# Substitutions in a minibinder against a Bacillales pseudouridine synthase

The target was a pseudouridine synthase from Bacillales.

Target sequence: MVEADILPENLNLDIYYEDDDVAVVYKPKGMVVHPSPGHYTNTLVNGLMYQIKNLSGINGEIRPGIVHRIDMDTSGLLMVAKNDIAHRGLVEQLMDKSVKRKYIALVHGNIPHDYGTIDAPIGRNKNDRQSMAVVDDGKEAVTHFNVLEHFKDYTLVECQLETGRTHQIRVHMNILVTH

Starting binder: MSRRERLLDALVEAFEADFDRAEAAGKEDLLAAIVEMPDPFDAIFSPDEKRRFNARVREAVQRRIERLR

This is the structural model for those sequences.
């Protein structure tokens, strides 16, 4: 593992709520949450360190304030802890599922159901190791969905995740879509 | 405009931007747009505010799909 200093960067993040304990920050699409191999700058953490005076330290130096993450290609809101007490409180809510992971997605294709639950394990695609797929020996993955609207060639769906596997919504929605 | 209304606007704008980027890249991406709505959204917004948000998202999507024709 390469250790590097994590530097504040002025990324002009949108902070929609902030008090002494927590902040709610918008992560744009294309930004990773915290430093990882190949992404040591231009991460959400880099912007948080510039714009927020205090962040929790429990998750170490590369994840200050971070209690959960979302994929690089997903935009959305993150809760950020400004002290260790708030951090522990938010983590407890995530672990007992009192904080739900919910998404609004526009899926290319038709989903011929109004609602449902997809309980199908996810792992690397055996025919394309760069992608994820439903595989028998994969990790547990559960997605609840509700179709909000049918459009021509698209379906608007609300998803609530019990698990957070890589590309979970993409993989599970691919089971459902037609055309 | 209240802080909560600005947040709702930002979420709609994020969804629209995702869709516009997907449209520019072509139609082969299964997920044309996606936005995470964690529990702060559910905890601080009323059912009426959530209904207005959903309606605004539906209208924004419909408008863009009609442009694809």
């Amino acid at each position: 593992m390469v250790e590097a200093d994590i530097l504040p960067e002025n990324l002009n993040l949108d902070i929609y709520y902030e008090d002494d304990d927590v902040a709610v920050v918008y992560k744009p699409k294309g930004m990773v949450v915290h430093p990882s191999p190949g992404h040591y700058t231009n991460t959400l953490v880099n912007g948080l360190m510039y714009q927020i005076k205090n962040l929790s330290g429990i998750n170490g130096e590369i994840r200050p304030g971070i209690v959960h993450r979302i994929d690089m290609d997903t935009s959305g809101l993150l809760m950020v802890a400004k002290n260790d007490i708030a951090h522990r409180g938010l983590v407890e809510q995530l672990m007992d599922k009192s904080v739900k992971r919910k998404y609004i997605a526009l899926v290319h294709g038709n989903i011929p159901h109004d609602y449902g639950t997809i309980d199908a394990p996810i792992g690397r695609n055996k025919n394309d190791r760069q992608s994820m797929a439903v595989v028998d020996d994969g990790k547990e993955a559960v997605t609840h969905f509700n179709v909000l609207e049918h459009f021509k060639d698209y379906t608007l769906v609300e998803c609530q995740l019990e698990t957070g596997r890589t590309h979970q919504i993409r993989v599970h929605m691919n089971i459902l879509v037609t055309h | 405009m209240s802080r909560r209304e600005r947040l709702l606007d930002a979420l709609v704008e994020a969804f629209e931007a995702d869709f516009d980027r997907a449209e520019a890249a072509g139609k082969e991406d299964l997920l044309a747009a996606i936005v995470e709505m964690p529990d702060p959204f559910d905890a601080i917004f009323s059912p009426d505010e959530k209904r207005r948000f959903n309606a605004r998202v539906r209208e924004a999507v419909q408008r863009r799909i009609e442009r694809l024709r």

All structures and changes in binding were predicted by computation, and none was confirmed experimentally.

## L11F/L68F

The L11F/L68F design was expected to bind about as well as the starting binder, which was retained. Binder Phe11 lay against target Leu77, as the leucine had, while Phe68 lost a marginal contact with target Tyr154. Neither larger ring found a new partner.

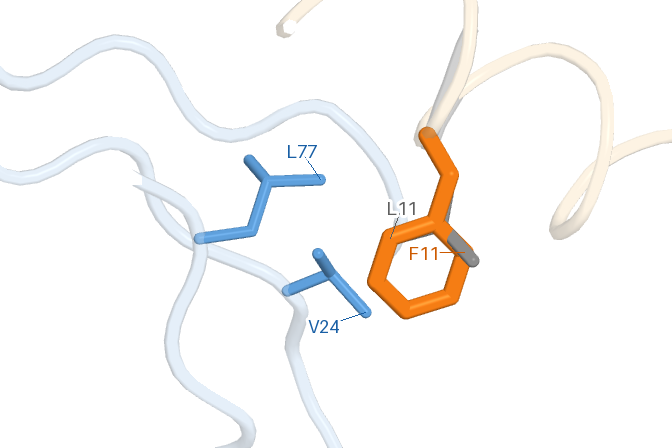
L11F near target Val24 and Leu77, with the old side chain in gray, the new one in orange and target residues in blue. In every panel, a dashed line is a polar contact in that particular model; the discussion ignores those that don't recur across predictions.

## R3G/D39P

R3G/D39P gave what was likely a far better binder, and both substitutions were carried forward. Binder Gly3 only grazed target Tyr16, against which the arginine had packed. In a binder loop, Asp39 had touched target Val99, whereas Pro39 met His68 and Leu94. Replacing a charge with a rigid, nonpolar ring may have suited this partly hydrophobic surface, although neither substitution was tested alone.

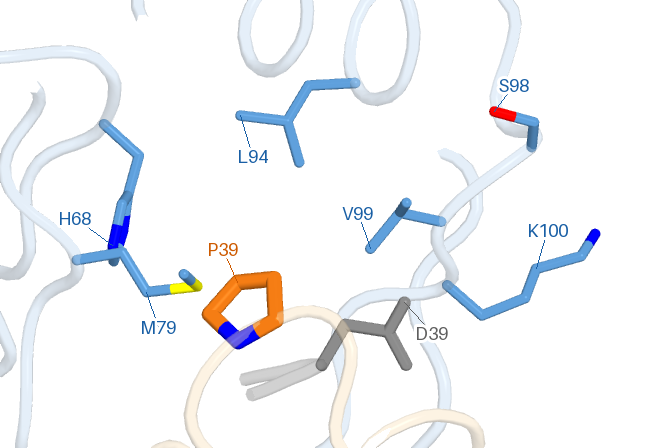
D39P near target His68, Leu94 and Val99.

## E23S/R58W/V61P

With E23S/R58W/V61P, predicted binding fell sharply relative to the best design so far, and the set was discarded. Binder position 23 had no steady contact in either form, and Trp58 exchanged the arginine's contact with target Glu149 for Leu148 and Leu156. Pro61 lost the valine's packing on target Leu106 and Phe151, and binder Phe15 also lost hydrophobic contacts. Proline lacks a backbone amide hydrogen and may have distorted the binder's second helix.

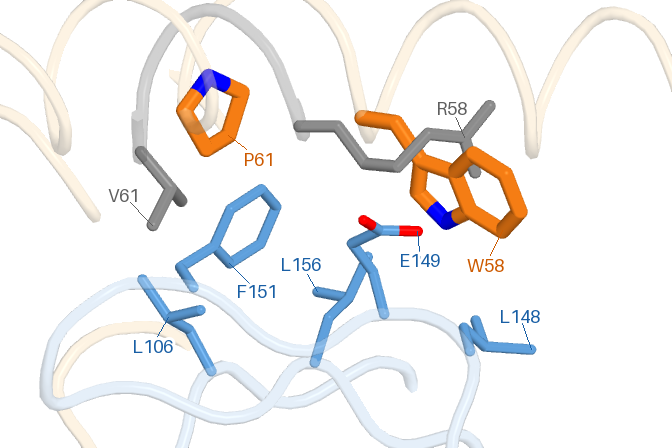
R58W and V61P near target Leu106, Leu148, Glu149, Phe151 and Leu156.

## L31I/P40F

Upon L31I/P40F, the complex was predicted to form more readily, making this the best design so far. Binder Ile31 kept the leucine's contact with target Arg170 but traded Ile169 for Met173. Pro40 had touched only target Val99, whereas Phe40 also reached Met79, Gln93 and Leu94. The aromatic ring plausibly buried more of this largely nonpolar patch.

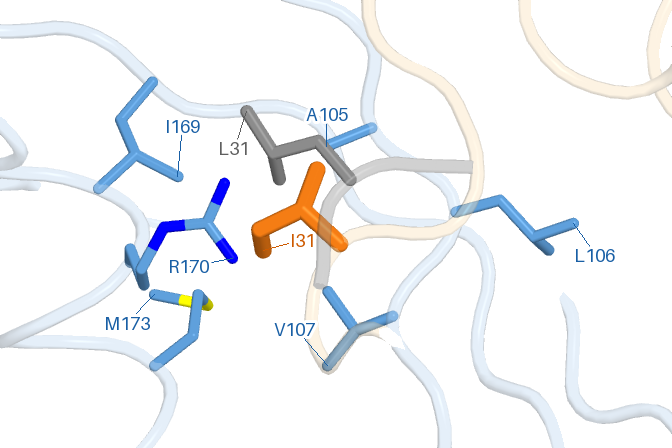
L31I near target Ile169, Arg170 and Met173.

## R6K/I34L

When R6K/I34L was modeled, the complex was destabilized, and the pair was dropped. Binder position 6 remained peripheral, brushing target Tyr17 instead of Tyr16. Leu34 kept the isoleucine's contacts with target Tyr103, Ala105 and Ile169, and added packing on Thr74 and a hydrogen bond from its backbone to Ser75. Binder Phe15, however, lost target Ala105 and Leu106. Because isoleucine favors strands more than leucine does, the binder's strand may have become less well supported.

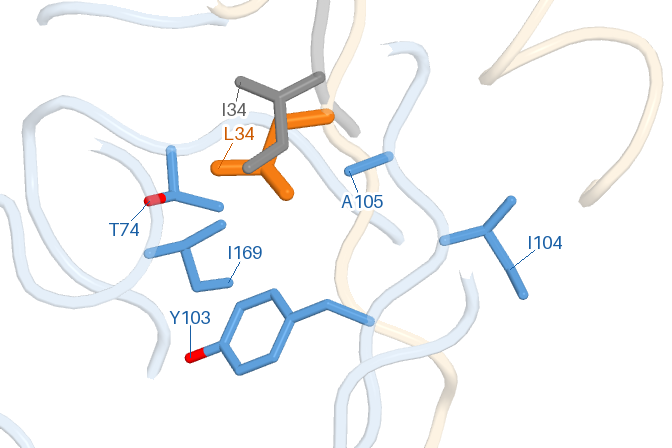
I34L near target Thr74, Tyr103, Ala105 and Ile169.

## F19Y/M37F/V61Y

The F19Y/M37F/V61Y design was expected to bind far more weakly than the best design so far and was not kept. All three binder positions retained their target partners: Leu106 for Tyr19, Lys102 and Ile104 for Phe37, and Leu106 and Phe151 for Tyr61. Binder Phe15 again lost target Ala105 and Leu106. Crowding by the larger side chains was possible, but the contacts did not account for so large a decline.

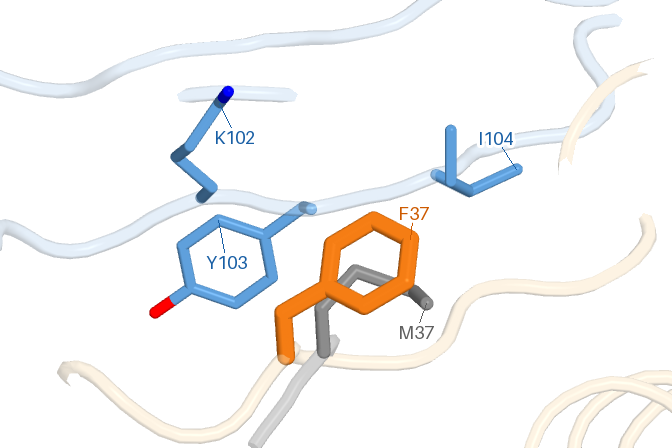
M37F near target Lys102, Tyr103 and Ile104.

## A10F/F15H/R58A

A10F/F15H/R58A likely made a poorer binder and was set aside. Binder Phe10 extended the alanine's contact with target Tyr16 to Tyr26 and Leu77, and Ala58 still touched target Glu149. Binder Phe15 had covered target Ile104, Ala105, Leu106 and Leu156, but His15 kept only Ile104. The smaller, more polar ring probably suited this hydrophobic face poorly. Binder Glu36 also lost its hydrogen bond to target Tyr103.

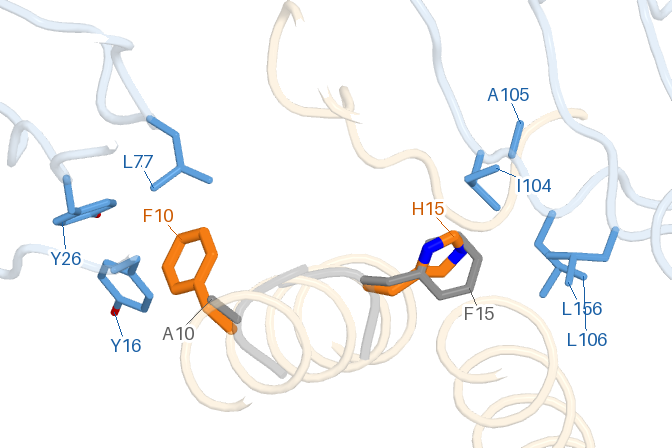
F15H and A10F near target Tyr16, Tyr26, Leu77, Ile104, Leu106 and Leu156.

## A10F/V57I

For A10F/V57I, predicted binding moved in neither direction, and the best design so far stood. Binder Phe10 again reached target Tyr16, Tyr26 and Leu77, while Ile57 rested on target Leu156 as the valine had. The added aromatic contacts brought no evident benefit here, but the result suggested that A10F had not driven the preceding decline.

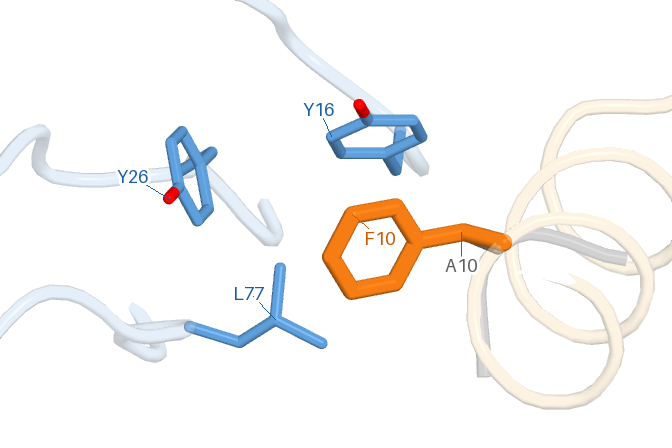
A10F near target Tyr16, Tyr26 and Leu77.

## M37E/F53P

Upon M37E/F53P, the complex was predicted to form far less readily, and both substitutions were rejected. The binder could not be placed reliably, so its new contacts were unknown. Binder Met37 had formed a backbone hydrogen bond with target Lys102 and packed on Lys102 and Ile104, while Phe53 had only grazed Ile104. A charge beside that nonpolar residue, a proline within the binder's second helix, or both could have been responsible.

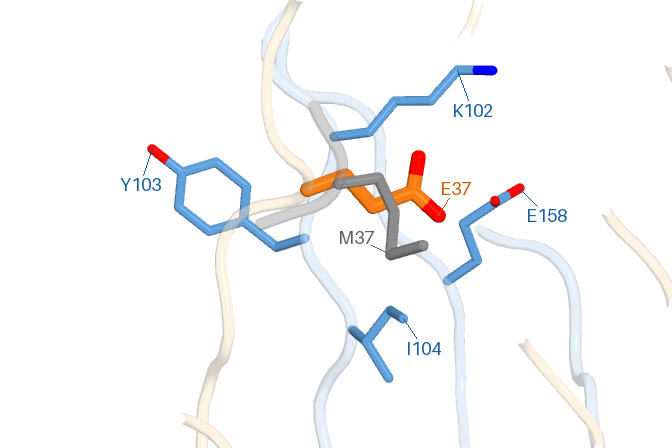
M37E near target Lys102, Tyr103, Ile104 and Glu158.

## D29Y/F40M

When D29Y/F40M was modeled, the complex was strongly destabilized, and the pair was not adopted. Again, no dependable binding arrangement emerged. The substitutions removed the charge that had paired binder Asp29 with target Arg170 and the ring that had covered target Met79, Gln93, Leu94 and Val99. Either loss could have mattered.

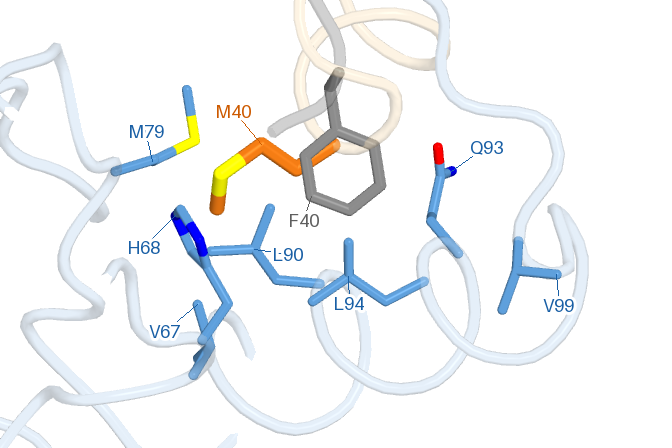
F40M near target Met79, Gln93, Leu94 and Val99.

## L7G/L30R

The L7G/L30R design was expected to bind on par with the best design so far and did not replace it. Binder Gly7 gave up the leucine's packing on target Leu77 for glancing contacts. Arg30 kept the backbone hydrogen bond to target His108 and most of the leucine's packing, lost Arg170, and added hydrogen bonds to Asn174 and the His108 backbone. Gains at one site may have offset losses at the other.

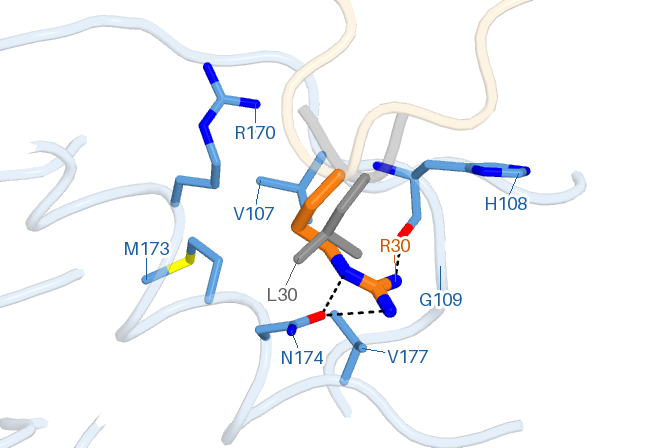
L30R near target Val107, His108, Arg170 and Asn174.

## L7I/A10F/L30P

L7I/A10F/L30P likely made a better binder and became the best design so far. Binder Ile7 added target Tyr16 and Val24 to the leucine's contact with Leu77, and Phe10 covered Tyr16, Tyr26 and Leu77. Pro30 shed most of the leucine's packing but retained target Arg170 and the backbone hydrogen bond to His108. Since A10F had brought no gain earlier, fuller packing by Ile7 and Phe10 together, or a stiffer loop at Pro30, may have contributed.

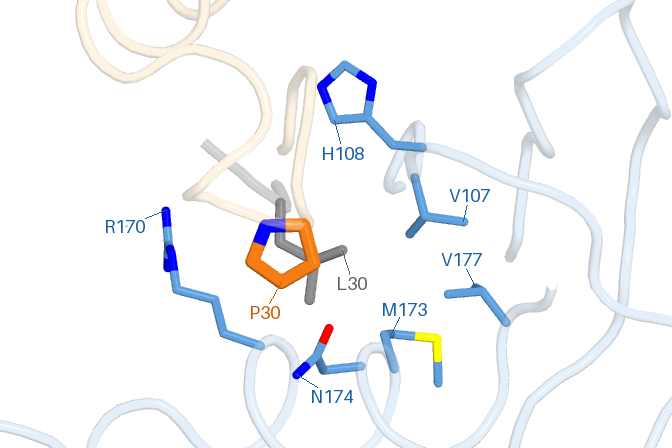
L30P near target Val107, His108, Arg170 and Met173.

## F10M/D29K

With F10M/D29K, predicted binding declined, and the pair was discarded. Binder Met10 kept target Tyr16 and Leu77 but lost Tyr26. Lys29 forfeited the aspartate's salt bridge to target Arg170 and only brushed His108. Both designs that replaced Asp29 had now fared worse, consistent with a preference for negative charge near Arg170, although each carried a second substitution.

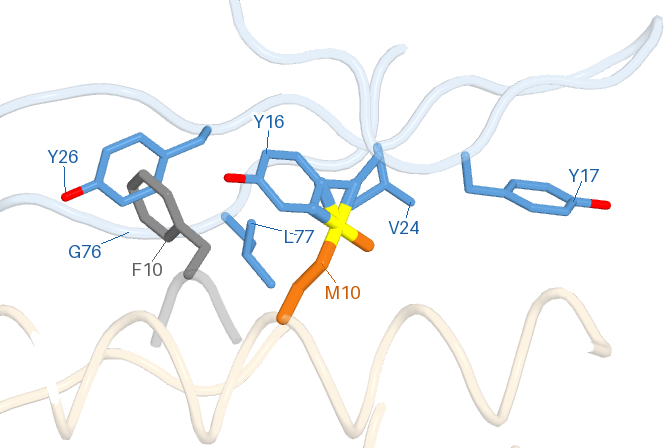
F10M near target Tyr16, Tyr26 and Leu77.

## I31L/M37L/V57I

Upon I31L/M37L/V57I, the complex was predicted to form about as readily as before, and the set was not retained. Binder Leu31 kept target Arg170 and exchanged Met173 for Val107 and Ile169. Leu37 preserved the methionine's contacts with target Lys102 and Ile104 but lost Tyr103, while Ile57 stayed on target Leu156. These conservative exchanges appeared tolerated, which pointed tentatively to P40F as the source of the earlier L31I/P40F gain.

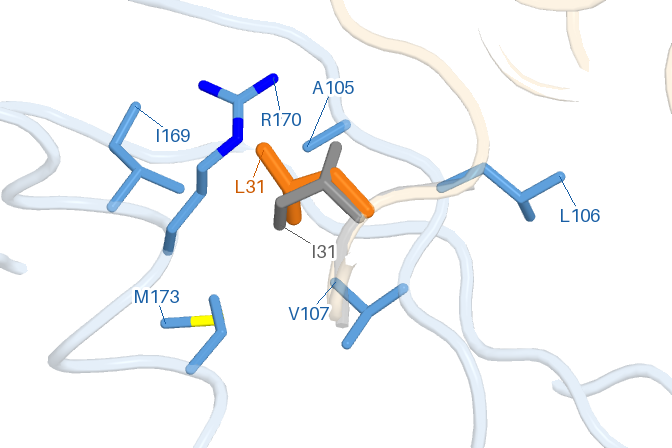
I31L near target Val107, Ile169, Arg170 and Met173.

## P30R/A32S

When P30R/A32S was modeled, the stability of the complex was essentially unaffected, and the best design so far remained. Binder Arg30 traded the proline's packing on target Arg170 for Val107, Met173, Asn174 and Val177, and added hydrogen bonds to Asn174 and the His108 backbone. Ser32 lost the alanine's packing on target His108. Both positions kept their backbone hydrogen bonds, to target His108 and Leu106 respectively, and the extra contacts brought no net advantage.

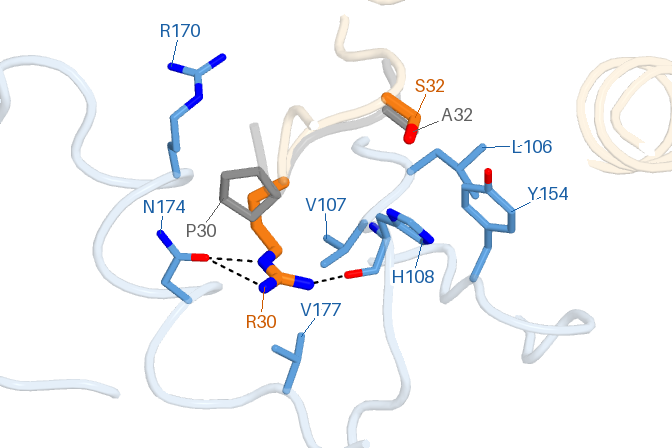
P30R and A32S near target Leu106, His108, Tyr154, Arg170 and Asn174.

## K27Y/P30Y/E36M

The K27Y/P30Y/E36M design was expected to bind far more weakly and was dropped. Binder position 27 only grazed target His108 in either form. Tyr30 kept the backbone hydrogen bond to His108, left target Arg170, and reached Asn174, Val177 and His179. Met36 still packed on target Tyr103 but lost the glutamate's salt bridge to Arg101. That lost charge pair, or a rigid, bulky ring in the loop, may have explained the decline.

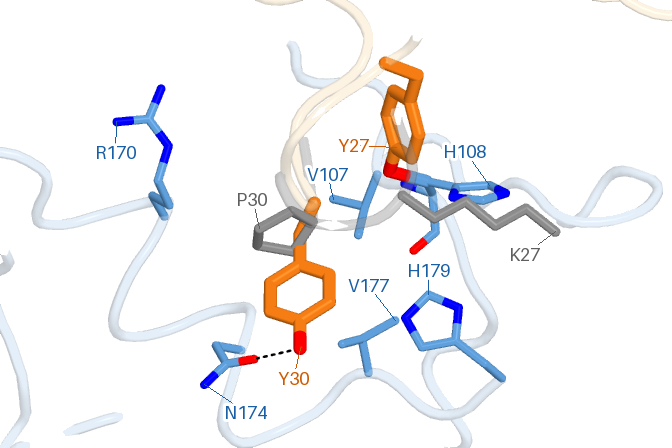
P30Y and K27Y near target His108, Arg170, Asn174, Val177 and His179.

## V12L/A43L/R58A

V12L/A43L/R58A likely produced a better binder, and all three substitutions were carried forward. Binder position 12 had no steady target contact before or after. Ala43 had barely reached target Gln93, whereas Leu43 packed on Gln93 and Leu94. Ala58 kept the arginine's contact with target Glu149 but lost Phe151. Elsewhere, binder Phe15 regained target Leu106, Phe53 packed on Ile104, and Lys50 formed a salt bridge with Glu158. Added nonpolar burial was a plausible cause, though no substitution was isolated.

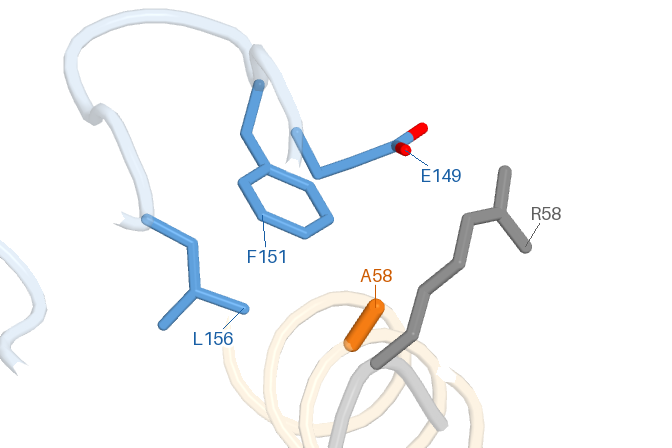
R58A near target Glu149, Phe151 and Leu156.

## K50Q/V57I

For K50Q/V57I, predicted binding held level, and the pair was not adopted. Binder Gln50 lost the lysine's salt bridge to target Glu158 but also relieved its proximity to the like-charged Lys102, so the effects may have canceled. Ile57 added target Ile104 to the valine's contact with Leu156 without evident benefit.

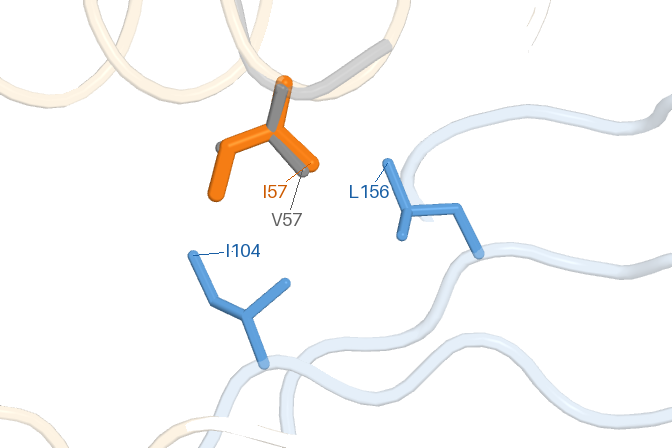
V57I near target Ile104 and Leu156.

## Final design and target preferences

The best design overall carried R3G/L7I/A10F/V12L/L30P/L31I/D39P/P40F/A43L/R58A. It was predicted to bind far better than the starting binder, with a confidently modeled interface.

Final binder: MSGRERILDFLLEAFEADFDRAEAAGKEDPIAAIVEMPPFFDLIFSPDEKRRFNARVAEAVQRRIERLR

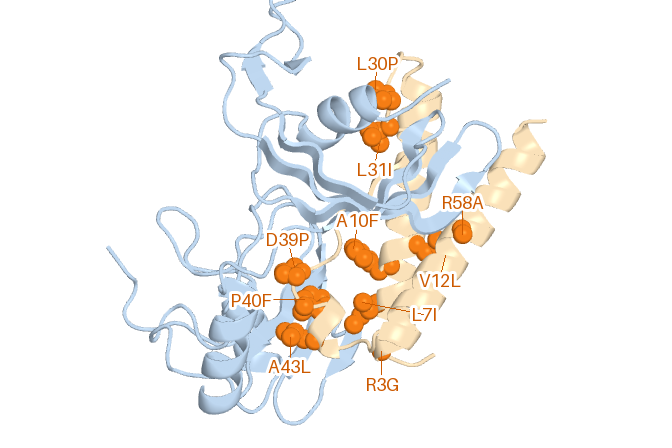
The final complex, with the target in pale blue, the binder in pale orange and side chains that differ from the start as orange spheres.

The predictions favored a binder whose residues 30 to 37 paired through backbone hydrogen bonds with target Lys102, Ile104, Leu106 and His108. Along this segment, they supported isoleucine at binder position 34 and aliphatic side chains at 31 and 37, while position 30 accepted proline, leucine or arginine. Acidic residues appeared preferred at either end, with binder Asp29 facing target Arg170 and Glu36 facing Arg101.

Around this pairing, the predictions favored nonpolar coverage of three target surfaces. Binder Phe15, Phe19, Phe53, Val57 and Val61 covered the face formed by target Ile104, Leu106, Phe151 and Leu156. Binder Ile7 and Phe10 covered target Tyr16, Val24, Tyr26 and Leu77. Binder Pro39, Phe40 and Leu43 occupied the region around target His68, Met79, Gln93 and Leu94.

Designs were predicted to fare worse when they placed proline in the second helix, put polar or charged residues at binder positions 15 or 37, removed the acids at 29 or 36, replaced Phe40 with methionine, or added several bulky aromatics to already packed sites. Because every design combined substitutions, these preferences remained inferences about individual positions.